# Designing a nanobody against a putative archaeal zinc protease domain

The target is a putative ATP-dependent zinc protease domain-containing protein from Candidatus Bathyarchaeota archaeon.

Target sequence, possibly one domain of the protein: MRRKKVGLVERVRVSGPKGAFWINAKIDTGSERTSLDSRLTRKIGLGPVLGYVKIRSSHRDTSMKRPVMKIKLDIAGEKFTLNAGINDRSRLRYRAIIGKDVLTAGHFLIDPAKPKPKPIHKKPKP

Starting nanobody (VHH), numbered sequentially along the chain: QVQLQESGGGLVQAGGSLRLSCAASGNISSTSSRGWYRQAPGKEREFVAAIFSSGVTLYADSVKGRFTISRDNAKNTVYLQMNSLKPEDTAVYYCASLSSDYWGQGTQVTVSS

Folding the sequences together gives this model.
């Protein structure tokens, strides 16, 4: 079986109960969990909130908590159902991050030379 | 110095309402994402509601339709309006910053049957 390749940015389809949309997502081996900008949750009617993820602080006596929600994801011809973390990404170039959870489950190879997909019709605001 | 300060807890009969407030100090941006969590005795702290910098709100299924999170950026304050309260809502309610490690000290909500 030939492993599929992803670049540093991939066009992905994110689906929820009330819709789906295509976005360009950053491929990030430094992230354990795939995450979405909060605005995307409304567009596809995500819910329920399944709980929250604990993010260990360098202070060790506290932990940050982020809500998680189930999504369906199409990337590089492969389909996934996963629990994505919800955070604010409004000031970031990419409103979705594909983390090691997806990269491992899909057995993807990362090819930094793969051309980035063209921008999607609606531009992100800064 | 306290970074997040909850208020508005108390004792209320089932079916009643309370409004919790969470004032943040100047070290916490007035537009930052905030949330409410709660912990009943002997249970783990659980998610209740969040309001993101985008204005998007999220709720746990157990409170959806009864609780409303809102914010007043001029006062750097986030609110939790709790309606149709049930004994199961009895807990210490904590305000949190979602973008940092800050937690409030908690406010007790007790709902009697």
């Amino acid at each position: 079986m030939r492993r599929k390749k992803v670049g540093l940015v991939e066009r992905v389809r994110v689906s929820g109960p009330k819709g789906a949309f295509w976005i360009n997502a950053k491929i990030d081996t430094g992230s354990e969990r795939t995450s979405l900008d909060s605005r995307l949750t409304r567009k596809i009617g995500l819910g329920p909130v399944l709980g929250y993820v604990k993010i260990r602080s360098s202070h060790r006596d506290t932990s940050m908590k982020r809500p998680v929600m189930k999504i369906k994801l199409d990337i590089a011809g492969e389909k996934f159902t996963l629990n994505a973390g919800i955070n604010d990404r409004s000031r970031l170039r990419y409103r979705a991050i594909i983390g090691k959870d997806v990269l491992t489950a899909g057995h993807f190879l990362i090819d930094p030379a793969k051309p980035k997909p063209k921008p999607i019709h609606k531009k992100p605001k800064p | 110095q306290v970074q997040l300060q909850e208020s508005g807890g108390g004792l209320v009969q089932a079916g009643g309402s309370l409004r919790l407030s969470c004032a943040a100090s100047g070290n916490i941006s007035s537009t930052s994402s905030r949330g409410w969590y709660r912990q009943a005795p002997g249970k783990e702290r659980e998610f209740v509601a969040a309001i993101f910098s985008s204005g998007v709100t999220l709720y746990a299924d157990s409170v959806k339709g009864r609780f409303t999170i809102s914010r007043d950026n001029a006062k750097n304050t986030v609110y939790l309006q709790m309606n149709s309260l049930k004994p199961e809502d009895t807990a210490v309610y904590y305000c949190a910053s979602l973008s940092s490690d800050y937690w409030g000290q908690g406010t007790q909500v007790t709902v009697s049957s």

Every structure and every effect on binding described here is a computer prediction, not a measurement.

## 1. D101Y

With D101Y in the nanobody's CDR3, predicted binding is much weaker than for the starting design. The original aspartate rests against T62, in a loop of the target. With tyrosine there, the model cannot place the nanobody reliably, so there are no new contacts to inspect. A large aromatic ring may be more than this spot can accommodate. The starting sequence remains the working design.

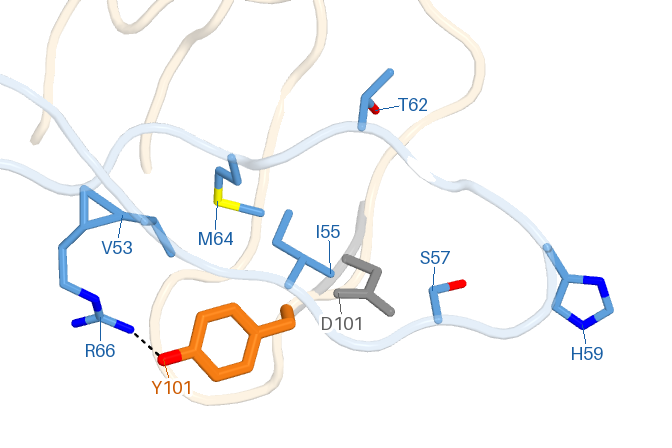
D101Y near target T62, M64 and R66, with the old side chain in gray, the new one in orange and target residues in blue. Each close-up shows one of several predicted models, with close polar atoms joined by dashes; a bond that most other predictions lack is treated as absent in the text.

## 2. V56S and S100R

Combining V56S in CDR2 with S100R in CDR3 sharply reduces predicted binding. Nanobody V56 lies against S38 and R39 on a target helix, while S100 only grazes target M64. Serine gives up valine's nonpolar surface, and arginine brings a long, positive side chain toward a target region that already carries K65 and R66. Either could hurt, but the modelled complex is too uncertain to separate them. Neither is kept.

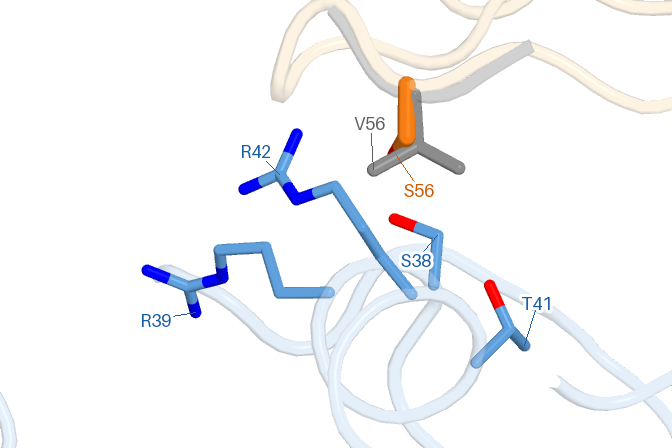
V56S laid onto the earlier design's pose, beside target S38, R39, T41 and R42.

## 3. D101L

Predicted binding is far weaker with D101L. The aspartate's contact with target T62 gives way to a complex with no dependable arrangement. Leucine is smaller than tyrosine and not aromatic, so the ring alone cannot be the trouble at this position. The polar target loop probably suits a short, polar neighbor better than a bulky, hydrophobic one. The working design keeps D101.

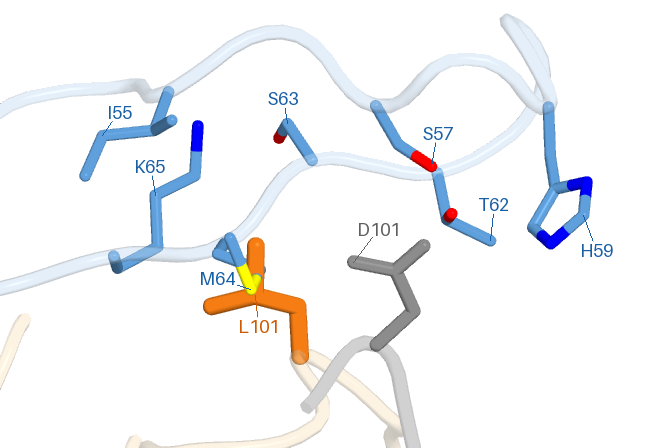
D101L laid onto the earlier design's pose, near target T62, S63, M64 and K65.

## 4. Y59H

Y59H, at the end of CDR2, leaves predicted binding essentially unchanged. Tyrosine and histidine both make only glancing contact with target V49, which suggests that this side chain contributes little to the interface. The nanobody's framework residue F47 picks up a contact with target Y52, but without a clear benefit. The substitution is not carried forward.

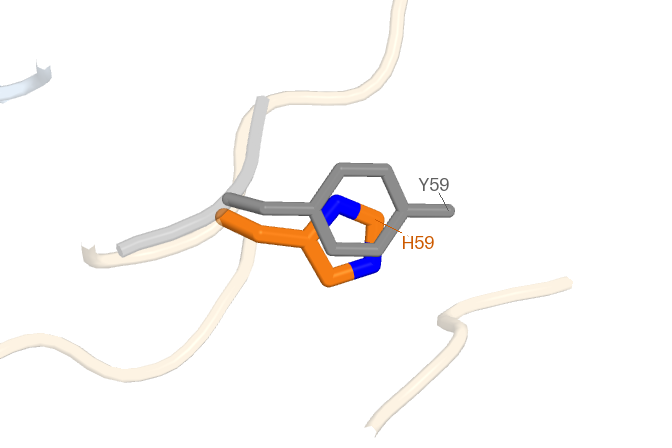
Y59H, with no target residue close enough to be drawn.

## 5. F52W

Changing CDR2 with F52W greatly reduces predicted binding. The phenylalanine is well surrounded, nestling among target S38, P67, I86, N87 and D88, where a helix, strands and a loop come together. The tryptophan design has no trustworthy binding geometry. Tryptophan is still aromatic, but its fused rings are wider and include a polar NH, so the likely problem is a poor fit to a closely shaped site. F52 stays.

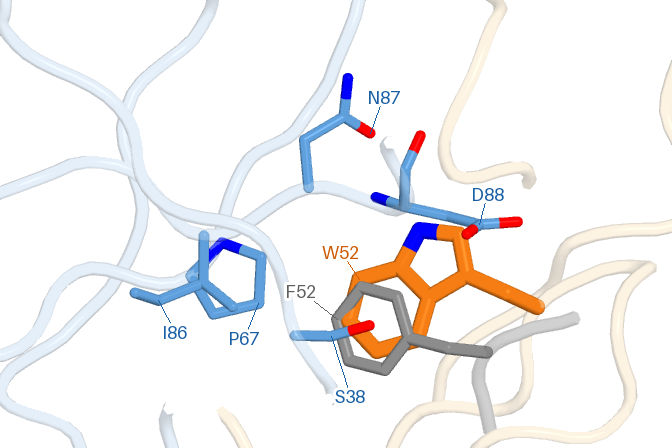
F52W among target S38, P67, I86, N87 and D88.

## 6. S33H

For S33H in CDR1, predicted binding is much weaker. The serine hydroxyl forms a hydrogen bond with target D88. Histidine can also donate a hydrogen bond, but it needs more room and holds its donor farther from the backbone. The model finds no convincing placement for this design, so crowding near D88 is only a possible explanation. The working design retains serine.

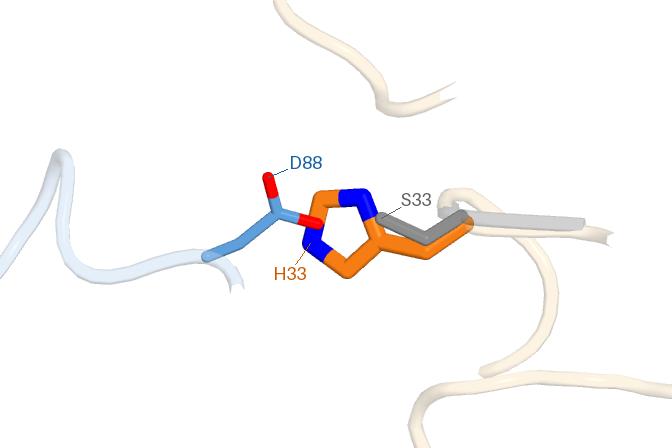
S33H laid onto the earlier design's pose, next to target D88.

## 7. F52N

F52N also brings a large reduction in predicted binding. Asparagine could in principle form hydrogen bonds with target S38, N87 or D88, yet no reliable complex emerges. It lacks the broad nonpolar face that phenylalanine presents to target P67 and I86. Polar residues around a site evidently need not call for a polar side chain in the middle. The substitution is dropped.

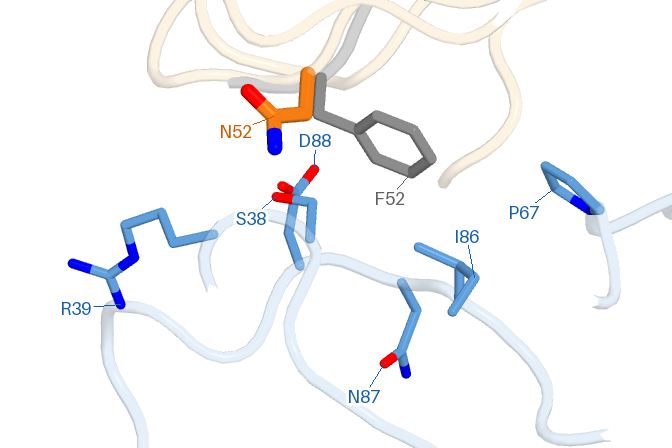
F52N laid onto the earlier design's pose, with target S38, R39, P67, I86, N87 and D88.

## 8. F52L and L58R

When F52L and L58R are made together in CDR2, predicted binding is far weaker. Nanobody L58 sits on a hydrophobic patch formed by target V49, P67, M69 and I86, sharing P67 and I86 with F52. The pair of substitutions removes the aromatic ring and introduces a charge at that patch. The resulting arrangement is unresolved, and this design alone cannot say which substitution is responsible. Both are discarded.

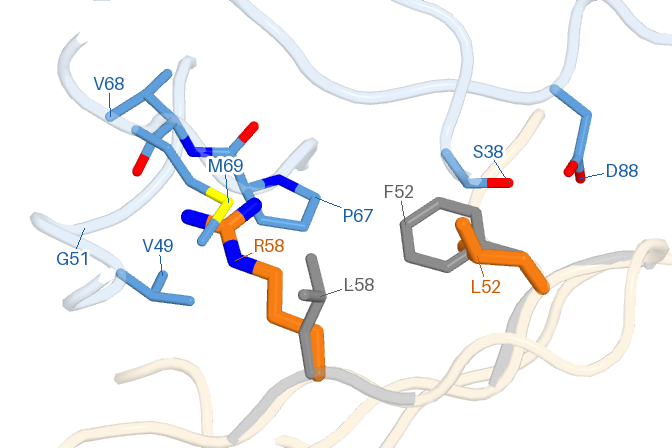
F52L and L58R laid onto the earlier design's pose, near target S38, V49, P67, M69 and D88.

## 9. L58F

On its own, L58F markedly reduces predicted binding. Phenylalanine preserves the hydrophobic character that should suit target V49, P67, M69 and I86, but the model no longer settles on a binding mode. Shape probably matters as well as polarity: leucine's branched side chain can fit where a longer, flat ring may not. The starting sequence is still the working design.

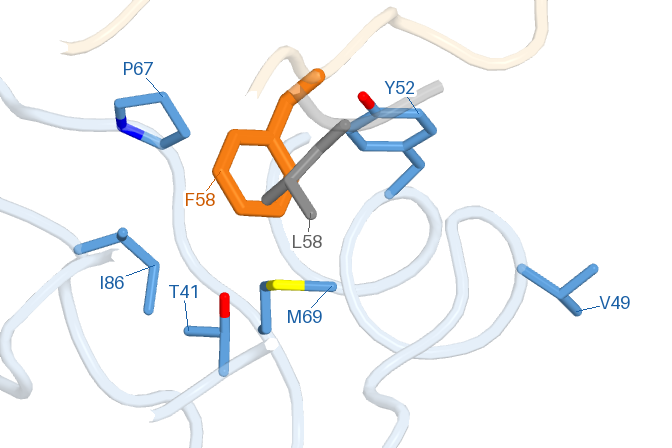
L58F beside target V49, P67, M69 and I86.

## 10. L98Q and D101T

Predicted binding is about unchanged with the CDR3 pair L98Q and D101T. Nanobody L98 only brushes target K65, whereas Q98 lies against M64. T101 keeps the contact with target T62 and extends it to S63. Elsewhere, the hydrogen bond from nanobody S33 to target D88 disappears.

Gains and losses may cancel here. At least alongside Q98, position 101 can do without its negative charge when the replacement is small and polar. With no net advantage, the pair is not adopted.

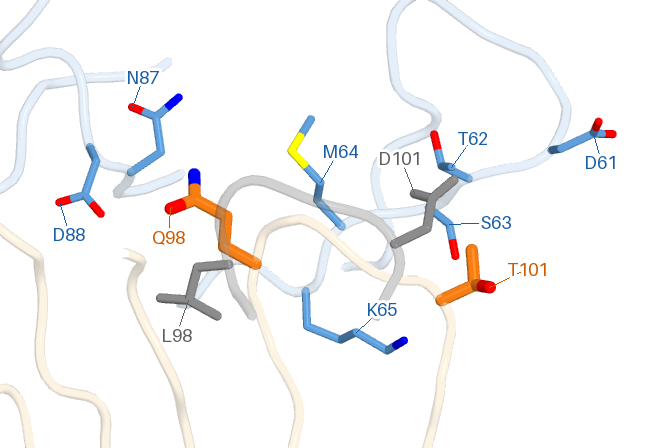
L98Q and D101T near target T62, S63, M64 and K65.

## 11. S53L

S53L in CDR2 improves predicted binding. The serine forms hydrogen bonds with target D88 through both its backbone and its side chain. Leucine keeps the backbone bond and simply leans against D88 with its side chain.

The hydroxyl is therefore dispensable in the model. The contacts do not make clear why this exchange helps, and an aspartate is hardly a natural partner for leucine, so it is not good evidence of a hydrophobic site. The S53L design becomes the working design.

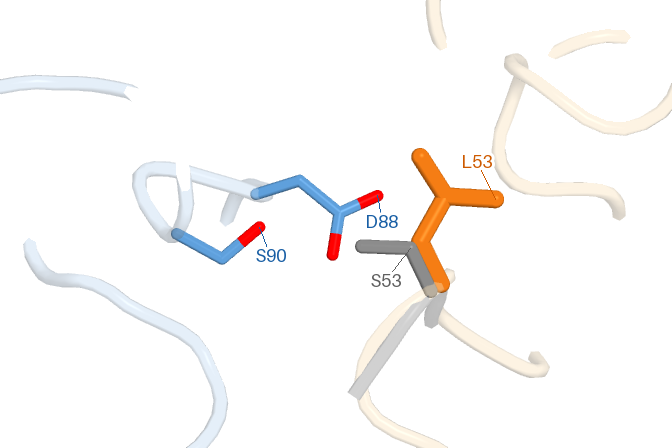
S53L next to target D88 and S90.

## 12. L53D

Predicted binding is weaker with L53D than with the leucine of the working design. Aspartate retains both the backbone hydrogen bond and the side-chain contact with target D88, but it brings two negative charges close together. Repulsion is a reasonable explanation.

The change also reaches CDR3, where nanobody D101 loses the contact with target S63 and the hydrogen bond to its backbone that it has in the working design. L53 is retained.

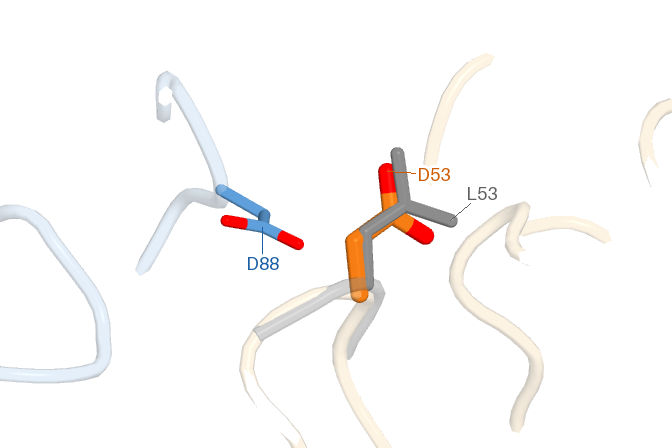
L53D next to target D88.

## 13. F52L

Made alone in the working design, F52L leaves predicted binding much weaker. The phenylalanine's contacts with target S38, P67, I86, N87 and D88 are replaced by a complex too uncertain to interpret. So leucine at position 52 is damaging even without L58R.

Larger tryptophan, polar asparagine and aliphatic leucine have now all fared poorly here. The site appears to need the particular size and flatness of a phenyl ring, and F52 stays in place.

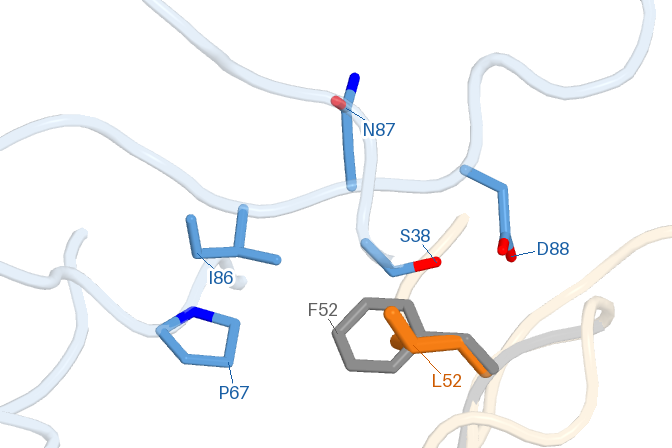
F52L laid onto the earlier design's pose, among target S38, P67, I86, N87 and D88.

## 14. A96G and D101S

Together, A96G and D101S in CDR3 make predicted binding stronger. Nanobody A96 presses against target K65, while glycine makes only marginal contact. In the working design, D101 touches target T62 and S63 and has both backbone and side-chain hydrogen bonds with S63. S101 keeps the contact with S63 and the backbone-to-backbone bond, but gives up the rest. Meanwhile, framework Y37 gains a hydrogen bond to the backbone of target K65.

Smaller side chains may let the nanobody settle more closely along the target's main chain. Neither substitution is tested alone, so the credit belongs to the pair. Both join L53 in the working design.

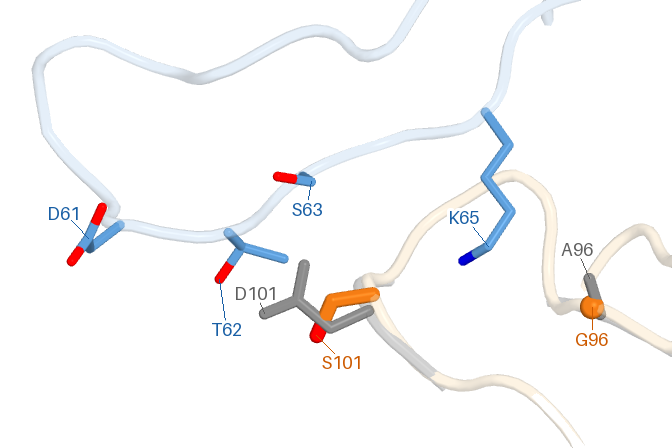
A96G and D101S near target D61, T62, S63 and K65.

## 15. S99N

Predicted binding is improved by S99N in CDR3. The serine has only a faint contact with target M64, whereas asparagine forms hydrogen bonds with target R66 and N87. Its amide reaches farther than a serine hydroxyl and can both accept and donate, which suits these polar partners.

The backbone hydrogen bond between nanobody S97 and target K65 is lost, but the new interactions seem to outweigh it. N99 is carried forward.

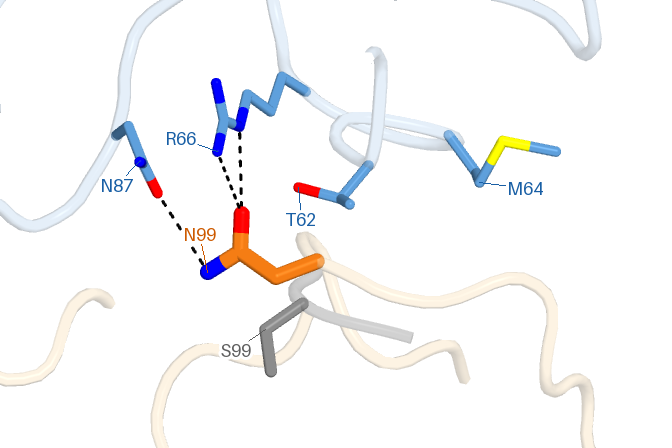
S99N with target T62, M64, R66 and N87.

## 16. S33E and G96I

Pairing S33E in CDR1 with G96I in CDR3 greatly reduces predicted binding. Before the change, S33 donates a hydrogen bond to target D88, and G96 just skims target K65. Glutamate would put a negative charge near D88, and isoleucine would add branched bulk near K65.

Both are plausible liabilities, but the model offers no credible complex and the effects cannot be separated. The working design keeps S33 and G96.

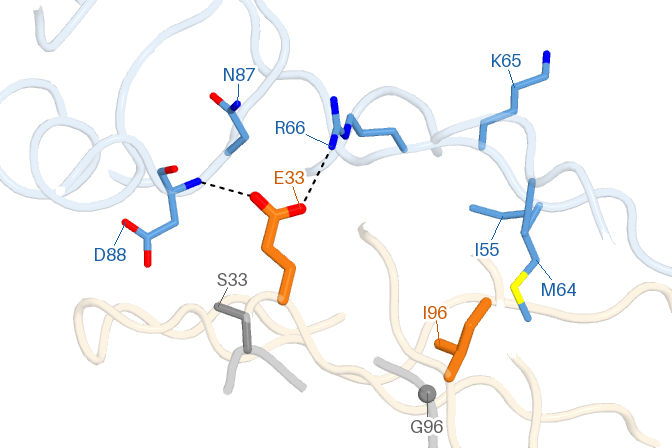
S33E and G96I near target M64, K65, R66, N87 and D88.

## 17. L53G

With L53G, predicted binding is stronger than for the working design. Leucine has a backbone hydrogen bond and a side-chain contact with target D88, while glycine is left with only slight contact. The hydrogen bond from nanobody S33 to D88 goes as well.

These lost contacts do not explain the gain. Glycine may allow a more comfortable CDR2 turn, although that is a guess. The result does suggest that the leucine side chain is not needed for the interface. G53 is kept.

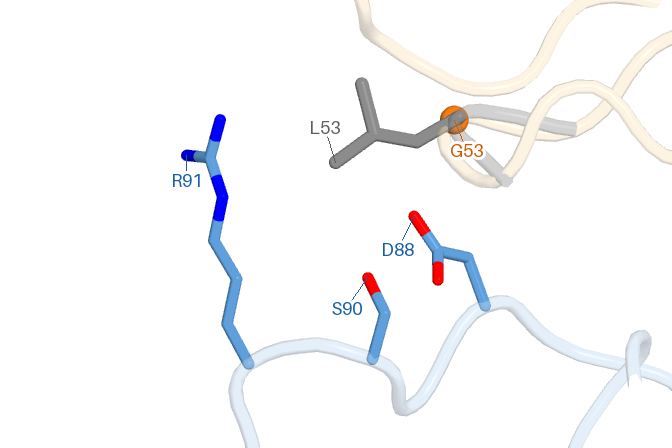
L53G near target D88, S90 and R91.

## What the predictions favor against this target

The best design overall carries S53G, A96G, S99N and D101S. Its predicted binding is much stronger than that of the starting nanobody, and its interface is modelled with confidence.

Final sequence: QVQLQESGGGLVQAGGSLRLSCAASGNISSTSSRGWYRQAPGKEREFVAAIFGSGVTLYADSVKGRFTISRDNAKNTVYLQMNSLKPEDTAVYYCGSLNSSYWGQGTQVTVSS

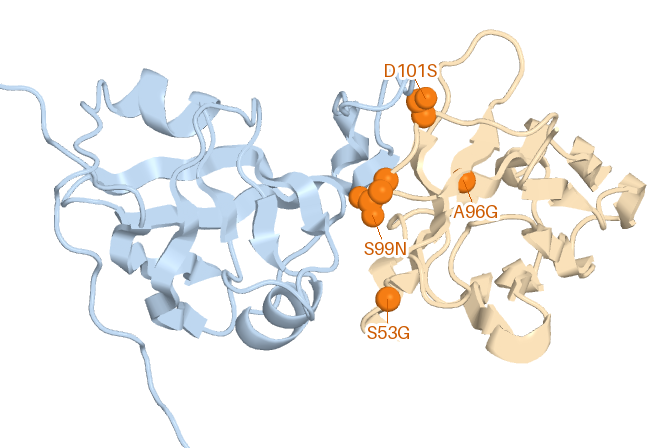
The final complex, with the target in pale blue, the nanobody in pale orange and the side chains that differ from the start as orange spheres.

The predictions favor a closely fitted hydrophobic center in CDR2. Nanobody F52 lies against target S38, P67, I86, N87 and D88, and L58 covers V49, P67, M69 and I86. Phenylalanine and leucine, respectively, fare better than every alternative tried, including other hydrophobic residues. Beside them, nanobody V56 meets the target helix at S38, R39 and R42, while S54 forms a hydrogen bond with S38 and uses its backbone to bond with D88.

The framework contributes too. Nanobody Y37 and W103 lie against target Y52 and K65, and F47 meets V49, Y52 and P67. These aromatic residues are never varied, so the case for keeping them rests on their modelled contacts.

In CDR3, the predictions favor small or polar side chains that let the backbone approach the target. The backbones of nanobody L98, S100, S101 and Y102 form hydrogen bonds with target K65, and S101 also pairs with the backbone of S63. L98 rests against target R66 and P67. Glycine at 96 with serine at 101 is the favored combination, and asparagine at 99 supplies a hydrogen bond to target R66, though its bond to N87 is absent from the final model.

Near target D88, the predictions favor glycine at nanobody position 53 and keeping the small serine at 33, even though that serine's hydrogen bond is gone in the final model. They argue against a negative charge beside D88, bulk at 33, large hydrophobic side chains at 101, and changing the shape of F52 or L58.